# An antibody Fv against a CBM2 domain

How can an antibody grip a strand surface where acids, arginines and valines sit side by side? This site, on a CBM2 domain-containing protein from Micromonosporaceae, mixes charges that need partners or water with nonpolar groups that can be buried. All structures and binding effects here come from prediction, not measurement.

Target: MGAWSVDTPDVRGTYRVVQSFRDGFIGEILIKNTAGSDRAWTVRLDFPAGVGELRNQWLEGQPQPVFTQVDGEFVWRSTVDVRPGSTVSLRFQFGRVNAAPVPSVCTVNDAPCAFP

Starting Fv: VH: QVQLVQSGAEVKKPGASVKVSCKASGYTFINYGISWVRQAPGQGIEWMGWIIPYDGETNYAQKVQGRVTMTTDRSTSTAYMDLRSLRSDDTAVYYCARLAFAYHRGKVKPLSLDVWGQGTTVTVSS VL: DVVMTQSPLSLPVTLGQPASISCRSSQSLLDIYGYNRLNWFQQRPGQSPRRLIYKGSNRVSGVPDRFSGSGSGTDFTLKISRVEAEDVGFYYCMQSLELPITFGGGTKVEIK

Backbone model:
């Protein structure tokens, strides 16, 4: 599949750890719509080592997404489309993990997340 | 505790319809889908389709396409499977199961059928 | 459609002995993330199916550790290290990579 290797997805995610503390962390996937029209989004997230339980998840200042957790996988789906050029911040808090866990899966609309 | 509780057994004649209910509890109903399967006596398991309660999207197996309607009532966390024009080979135990799913390029992709209802026996005989 | 083929169809086993069930799919069950979308279910007589294994090899919480799954791609195995009386029933593999969702034909485990 050659031509699509210039993979500039219309909706892209950037993963980072917002805050680390002794018994957990808050992570973020920053979701940006670079398309010319509104876009829905789906996030998939998984970690290679067992993390502690998910304690909280939310969109900053936005209507909350539909959230599913099954077999260690975390999946969010937007309930409101993201406008062109706009960014939303999906955040999640886990307990009792290493200070900076690196996801084994992080995608937005099936495109891999960037890591700054 | 995640639980799916189905309606009771049904006996029907050929040509009739049956509507099986599946009441969900212990989780946020609109966050998951509901899939329906059936198992004829002495046979394996056959997938019938799924419904996504959040928006009502359905996908039906070809074998039952045109005869099945799946619906949900979000206010009661209940899914329904309505199978019409019953034939004797529709005799089976019908199960609902919770569907975890994701979207890939705008399409529902199943991940798991992780919790199952207790089953509803539907007998179609003359 | 993805065809799921189980063997054996019938598996008589002596109590305390191991049992091994094979499942083969007509195409790879690896998803784009490298997960095998293969599940194993147990159906005891008169009961609904109960999921034992997900992603080919991960045990569902609460499932005894005598159950294990292995394999990748197209070939998968469910093993019971020491069969107990409560393990009698049917075992099914199921793929959830592609629609329609498809199941293996089942393996009847019984005590001889």
């Amino acid at each position: 599949m050659g031509a699509w290797s210039v993979d500039t997805p219309d909706v892209r995610g950037t993963y980072r750890v917002v805050q680390s503390f002794r018994d957990g962390f808050i992570g973020e996937i920053l979701i940006k719509n670079t398309a010319g029209s509104d876009r829905a989004w789906t996030v998939r997230l998984d970690f290679p080592a067992g993390v502690g339980e998910l304690r909280n998840q939310w969109l900053e200042g936005q209507p909350q997404p539909v959230f599913t957790q099954v077999d260690g996988e975390f999946v969010w789906r937007s309930t409101v489309d993201v406008r062109p050029g706009s960014t939303v911040s999906l955040r999640f808090q886990f307990g009792r993990v290493n200070a900076a866990p690196v996801p084994s899966v992080c995608t937005v609309n099936d495109a891999p997340c960037a890591f700054p | 505790q995640v639980q799916l509780v189905q309606s009771g057994a049904e006996v029907k004649k050929p040509g009739a319809s049956v509507k099986v209910s599946c009441k969900a509890s212990g989780y946020t109903f609109i966050n998951y889908g509901i899939s329906w399967v059936r198992q004829a006596p002495g046979q394996g398991i056959e997938w019938m389709g799924w419904i996504i309660p959040y928006d009502g999207e359905t996908n039906y197996a070809q074998k039952v396409q045109g005869r099945v309607t799946m619906t949900t009532d979000r206010s009661t966390s209940t899914a329904y499977m309505d199978l019409r024009s019953l034939r004797s080979d529709d005799t089976a135990v019908y199960y609902c199961a919770r569907l975890a799913f994701a979207y890939h390029r705008g399409k529902v992709k199943p991940l798991s059928l992780d919790v199952w209802g207790q089953g509803t026996t539907v007998t179609v005989s003359s | 459609d993805v065809v799921m083929t189980q063997s054996p169809l019938s598996l008589p086993v002596t109590l305390g002995q191991p049992a091994s069930i094979s499942c083969r799919s007509s195409q790879s069950l690896l998803d784009i993330y490298g997960y095998n979308r293969l599940n194993w279910f147990q159906q005891r007589p008169g009961q609904s199916p109960r999921r034992l294994i997900y992603k080919g090899s991960n045990r569902v919480s609460g499932v005894p550790d005598r159950f294990s799954g292995s394999g990748s791609g197209t070939d998968f195995t469910l093993k019971i290290s020491r069969v107990e009386a409560e393990d009698v029933g049917f075992y099914y593999c199921m793929q959830s990579l592609e629609l329609p969702i498809t199941f293996g034909g089942g393996t009847k485990v019984e005590i001889k």

Numbering runs sequentially along each chain. Binder residues are marked heavy or light, and all others belong to the target. Each round is compared with the parent sequence, the best design up to that point.

## Light CDR1 and its surroundings

The first round puts tyrosine in place of heavy Leu111, which rests on Val70, and leucine in place of light Tyr35, which hydrogen-bonds to Asp46 and lies against Glu73 and Val105. How does binding compare with the parent's?

It is predicted to be worse, and the variant cannot be placed reliably. Leucine has no hydroxyl for Asp46, and tyrosine may crowd Val70, but either swap could be responsible.

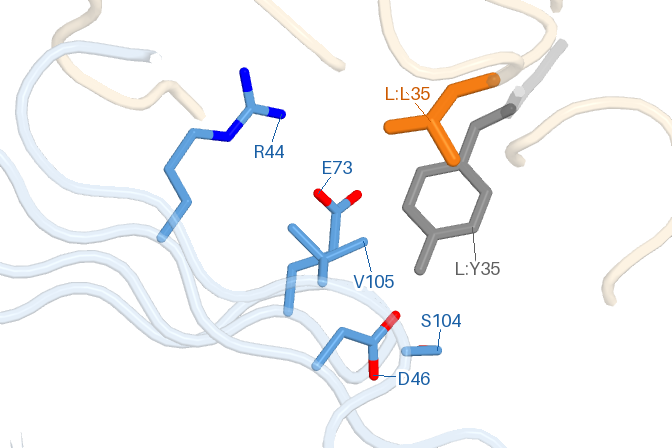
Leucine in place of light Tyr35, overlaid on the parent's pose near Asp46, Glu73 and Val105, with the old side chain gray, the new one orange and target residues blue. Here and below, any dashes link polar atoms that lie close in one sampled model; the description keeps to bonds found in a majority of the models.

Light Arg37 forms a salt bridge with Glu73 but also sits near the like charge of Arg44. With isoleucine in its place, should the Fv bind worse?

Yes, the prediction is worse, with no dependable pose. The salt bridge probably matters more than any relief from repulsion.

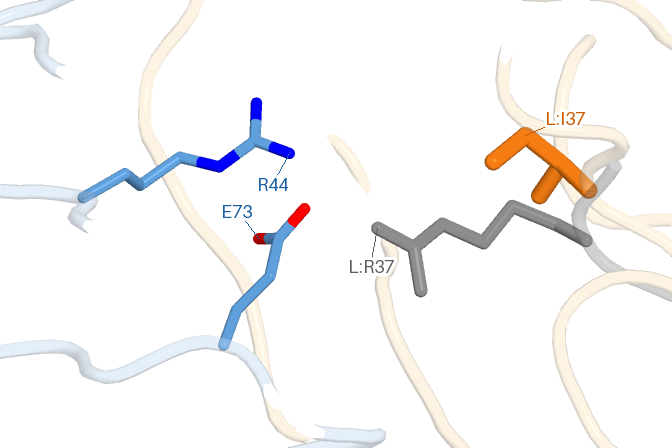
Isoleucine in place of light Arg37, with Arg44 and Glu73.

Next come glycine in place of light Asp31, which grazes Arg44, and proline in place of light Arg37, the partner of Glu73. Does binding go up, go down or stay flat?

Down, by prediction, and the binding geometry is uncertain. The salt bridge is again removed, and both new residues could alter the loop's shape.

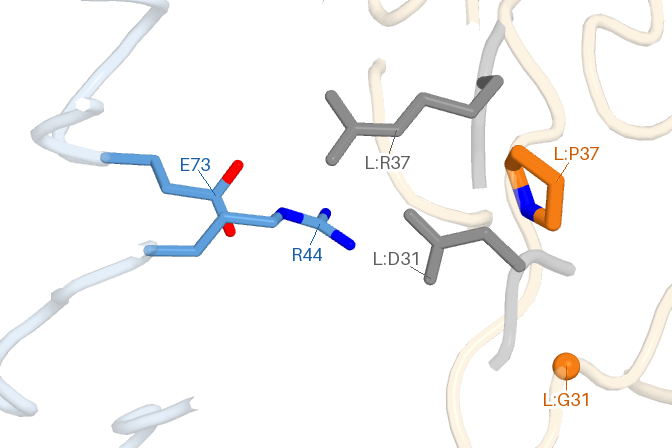
Glycine in place of light Asp31 and proline in place of light Arg37, with Arg44 and Glu73.

Is asparagine in place of light Tyr35, the residue contacting Asp46, Glu73 and Val105, enhancing, neutral or detrimental?

Its predicted effect is detrimental, and no trustworthy pose emerges. Asparagine can donate a hydrogen bond, but like leucine it is shorter than tyrosine and lacks a ring. The position probably needs reach and packing surface together.

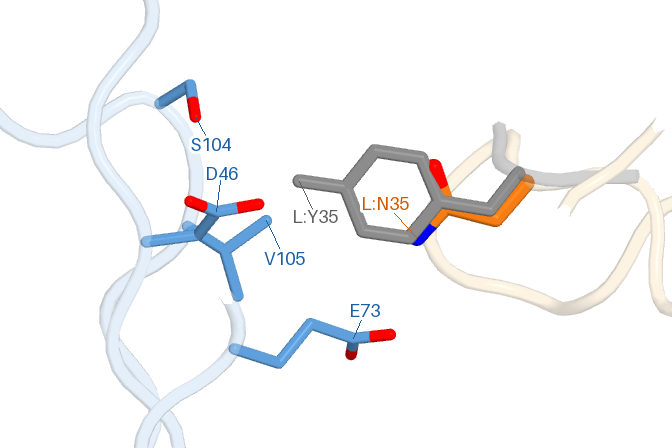
Asparagine in place of light Tyr35, overlaid on the parent's pose near Asp46, Glu73 and Val105.

## The loop at Asp71

Light Tyr54, a framework residue, lies against Asp71. Light Lys55 forms salt bridges with Asp46 and Glu73 and hydrogen-bonds to the Asp71 backbone. Would asparagine in place of light Tyr54, with tyrosine in place of light Lys55, bind better or worse?

Worse is the prediction, with the placement unresolved. Losing a positive charge between two acids is a plausible cause, though the ring against Asp71 goes too.

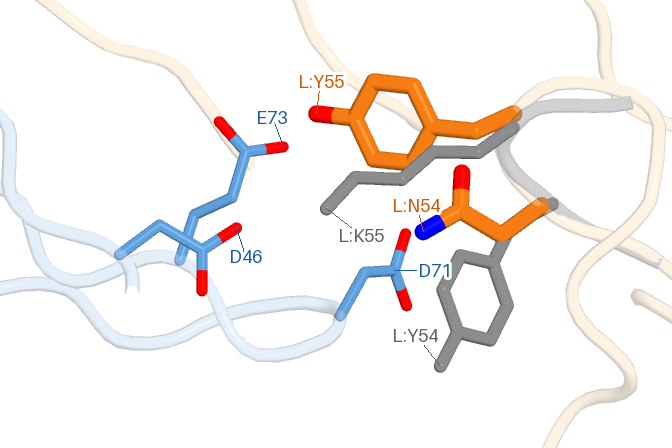
Asparagine in place of light Tyr54 and tyrosine in place of light Lys55, overlaid on the parent's pose near Asp46, Asp71 and Glu73.

The same two contacts with the acidic patch now change differently: aspartate in place of light Tyr54 and leucine in place of light Lys55. How does this compare with the parent?

Modelled binding is weaker, again without a reliable pose. Leucine cannot pair with the acids, and aspartate may repel Asp71.

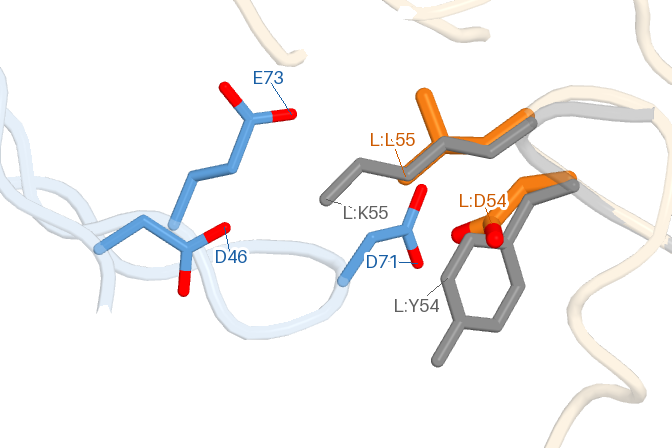
Aspartate in place of light Tyr54 and leucine in place of light Lys55, overlaid on the parent's pose near Asp46, Asp71 and Glu73.

Another round puts valine in place of heavy Ile30, which brushes Val66, and glutamine in place of light Tyr54, the ring against Asp71. Should we expect worse binding?

Yes, it is computed to be worse, and the pose is doubtful. The lost ring seems the likelier cause, but this pair cannot separate the two swaps.

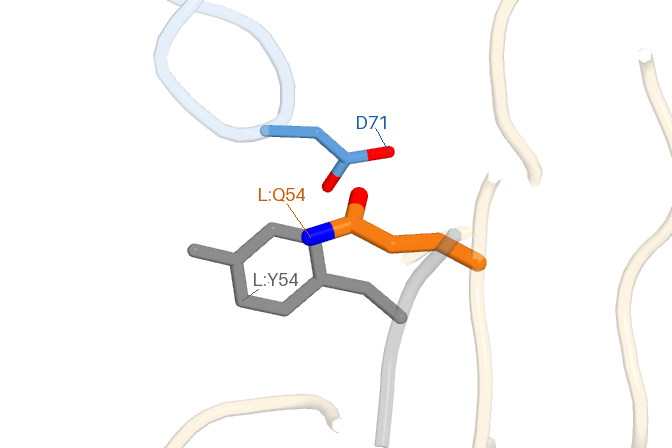
Glutamine in place of light Tyr54, with Asp71.

## The heavy-chain loops

Heavy Asn31 rests on Val66 and Phe67, hydrogen-bonds to the Phe67 backbone, and uses its own backbone to bond to Thr68. Heavy Arg105 only skims Asp110. With methionine in place of heavy Asn31 and asparagine in place of heavy Arg105, is binding up, down or flat?

Predicted binding goes down, and the complex is poorly defined. Methionine lacks an amide to pair with the exposed backbone, which may explain the loss, although the second swap could contribute.

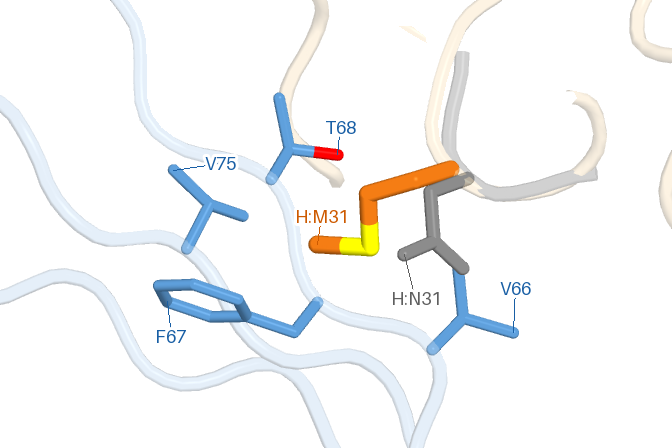
Methionine in place of heavy Asn31, overlaid on the parent's pose near Val66, Phe67 and Thr68.

Now take valine in place of heavy Pro53, which has no steady target contact, and glycine in place of heavy Arg105, at the edge of Asp110. Is the pair enhancing, neutral or detrimental?

It is predicted to be strongly enhancing, and the variant becomes the parent sequence. The backbone of heavy Gly105 hydrogen-bonds to Asp110. Heavy Val53 makes no steady contact, and heavy Asn31 loses its packing on Val66. Glycine may let CDR3 turn its backbone toward the acid, while valine could reshape CDR2. Neither swap can take the credit alone.

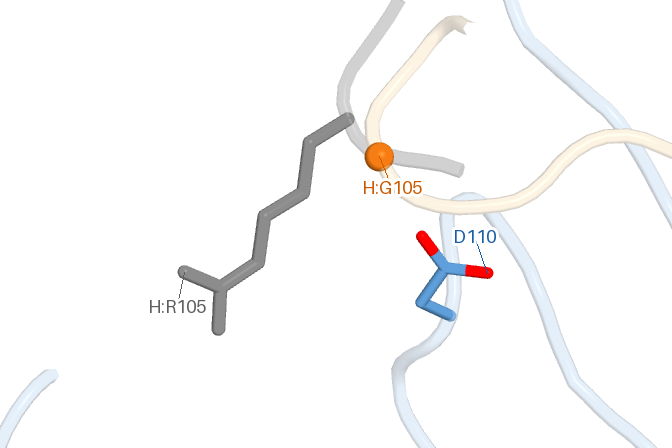
Glycine in place of heavy Arg105, with Asp110.

## The light chain near Glu73 and Asp71

In this new parent, would glycine in place of light Arg37, which pairs with Glu73 close to Arg44, bind better or worse?

Far worse, by prediction, with no credible pose. Isoleucine, proline and glycine differ greatly in shape, but all remove the positive charge, which points to the salt bridge as the common loss.

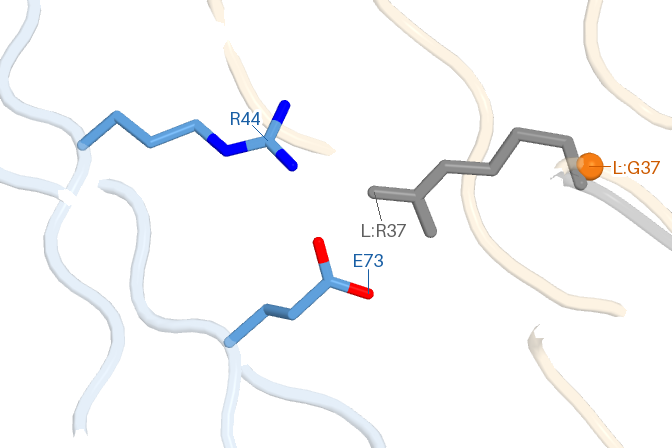
Glycine in place of light Arg37, overlaid on the parent's pose near Arg44 and Glu73.

Light Val60, in CDR2, has no steady contact with the target. With isoleucine in its place, how does binding compare?

It is predicted to be far worse. The isoleucine just reaches Asp71, and so faint a contact does not explain so large a loss.

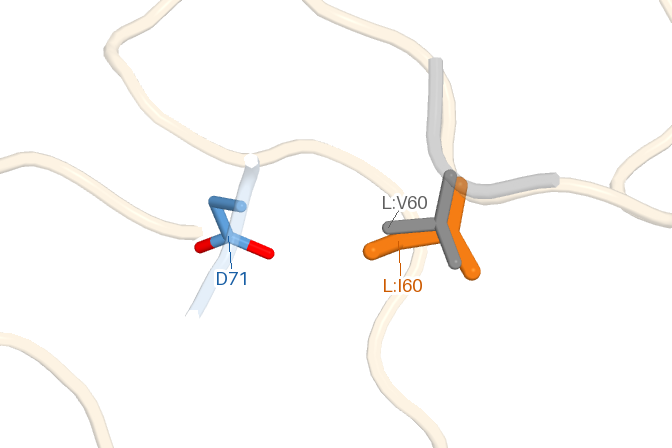
Isoleucine in place of light Val60, with Asp71.

## From Thr68 to Asp71

Heavy Phe101, in CDR3, lightly touches Thr68 and Val75. Should lysine in its place bind worse than the parent?

No, it is predicted to bind better, and the swap is carried forward. The lysine hydrogen-bonds to Thr68, and light Tyr33 registers a hydrogen bond to Thr107. Packing is lost between heavy Ser112 and Val70, and between light Tyr35 and Asp46. The phenyl ring was probably contributing little for its bulk.

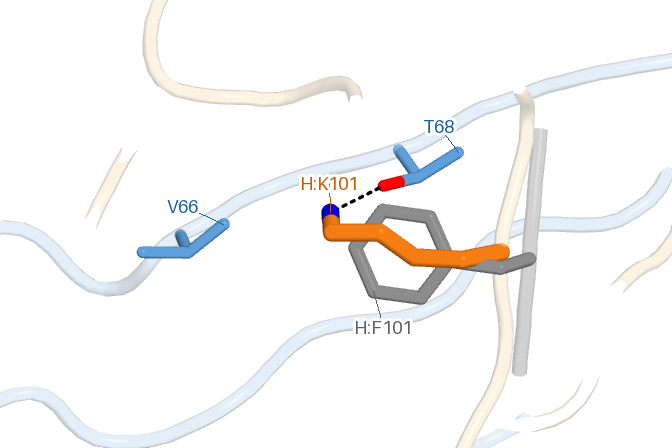
Lysine in place of heavy Phe101, with Val66 and Thr68.

Then come valine in place of heavy Lys101, the new partner of Thr68, and alanine in place of heavy Ser112, which grazes Val70 and Asp71. Is binding up, down or flat?

Up, in the prediction, and both swaps join the parent sequence. Valine only brushes Thr68 and Val75, and alanine keeps serine's faint contacts. Salt bridges appear from heavy Asp55 to Arg77 and from light Asp31 to Arg44, while light Tyr33 loses its hydrogen bond to Thr107. The lysine's hydrogen bond thus seems dispensable. Smaller side chains may let the loops settle differently, though their separate effects are unknown.

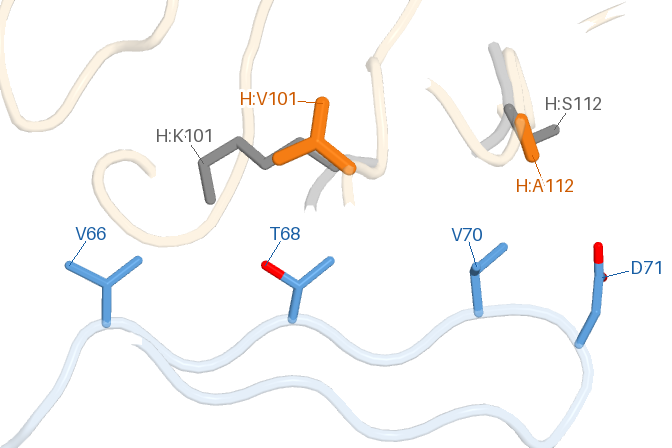
Valine in place of heavy Lys101 and alanine in place of heavy Ser112, with Val66, Thr68, Val70 and Asp71.

Is glutamine in place of light Tyr54, this time alone, enhancing, neutral or detrimental at its contact with Asp71?

It is predicted to be strongly detrimental, leaving the pose uncertain. This isolates a position also changed in three earlier losses, and suggests that smaller polar side chains cannot replace the ring's broad surface.

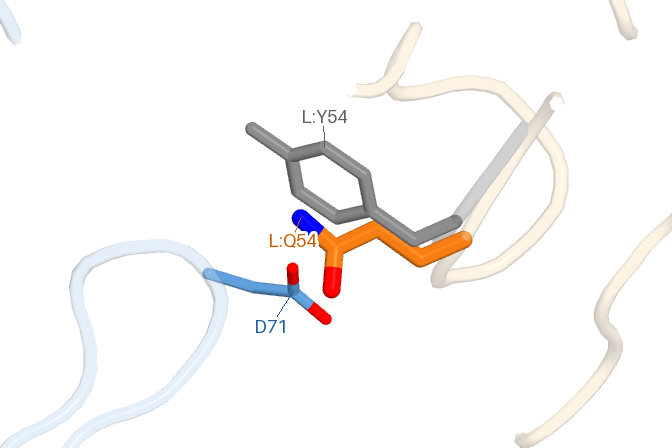
Glutamine in place of light Tyr54, overlaid on the parent's pose near Asp71.

## What the target wants

The best design has valine in place of heavy Pro53 and heavy Phe101, glycine in place of heavy Arg105, and alanine in place of heavy Ser112. Its light chain is unchanged. It is predicted to bind far better than the start, with a confidently modelled interface.

Final Fv: VH: QVQLVQSGAEVKKPGASVKVSCKASGYTFINYGISWVRQAPGQGIEWMGWIIVYDGETNYAQKVQGRVTMTTDRSTSTAYMDLRSLRSDDTAVYYCARLAVAYHGGKVKPLALDVWGQGTTVTVSS VL: DVVMTQSPLSLPVTLGQPASISCRSSQSLLDIYGYNRLNWFQQRPGQSPRRLIYKGSNRVSGVPDRFSGSGSGTDFTLKISRVEAEDVGFYYCMQSLELPITFGGGTKVEIK

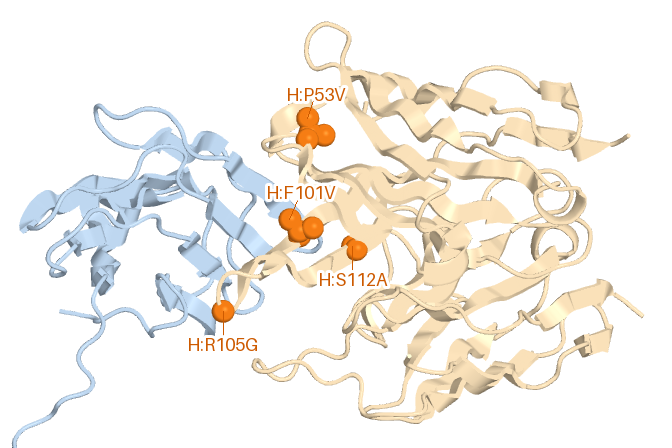
The final complex, with the target pale blue, the binder pale orange and side chains that differ from the start as orange spheres.

The predictions favor positive charge facing the acids: light Arg37 and light Lys55 at Glu73, and the untested light Arg51 at Asp71. They favor tyrosine at light 35, reaching Asp46, and at light 54, covering Asp71. In the final model, light Asp31 and heavy Asp55 complement Arg44 and Arg77.

On the heavy side, they favor keeping the amide of heavy Asn31 against the Phe67 backbone and heavy Leu111 on Val70, though both were changed only in pairs. Heavy Tyr32, Tyr54 and Tyr103 and light Tyr33 add aromatic packing, and heavy His104 bonds to Asp110. Compact residues at heavy 101, 105 and 112, together with valine at heavy 53, give the best predicted binding.

The predictions argue against removing the light chain's positive charges at the acidic patch, trading light Tyr35 or Tyr54 for smaller residues, or enlarging light Val60 to isoleucine.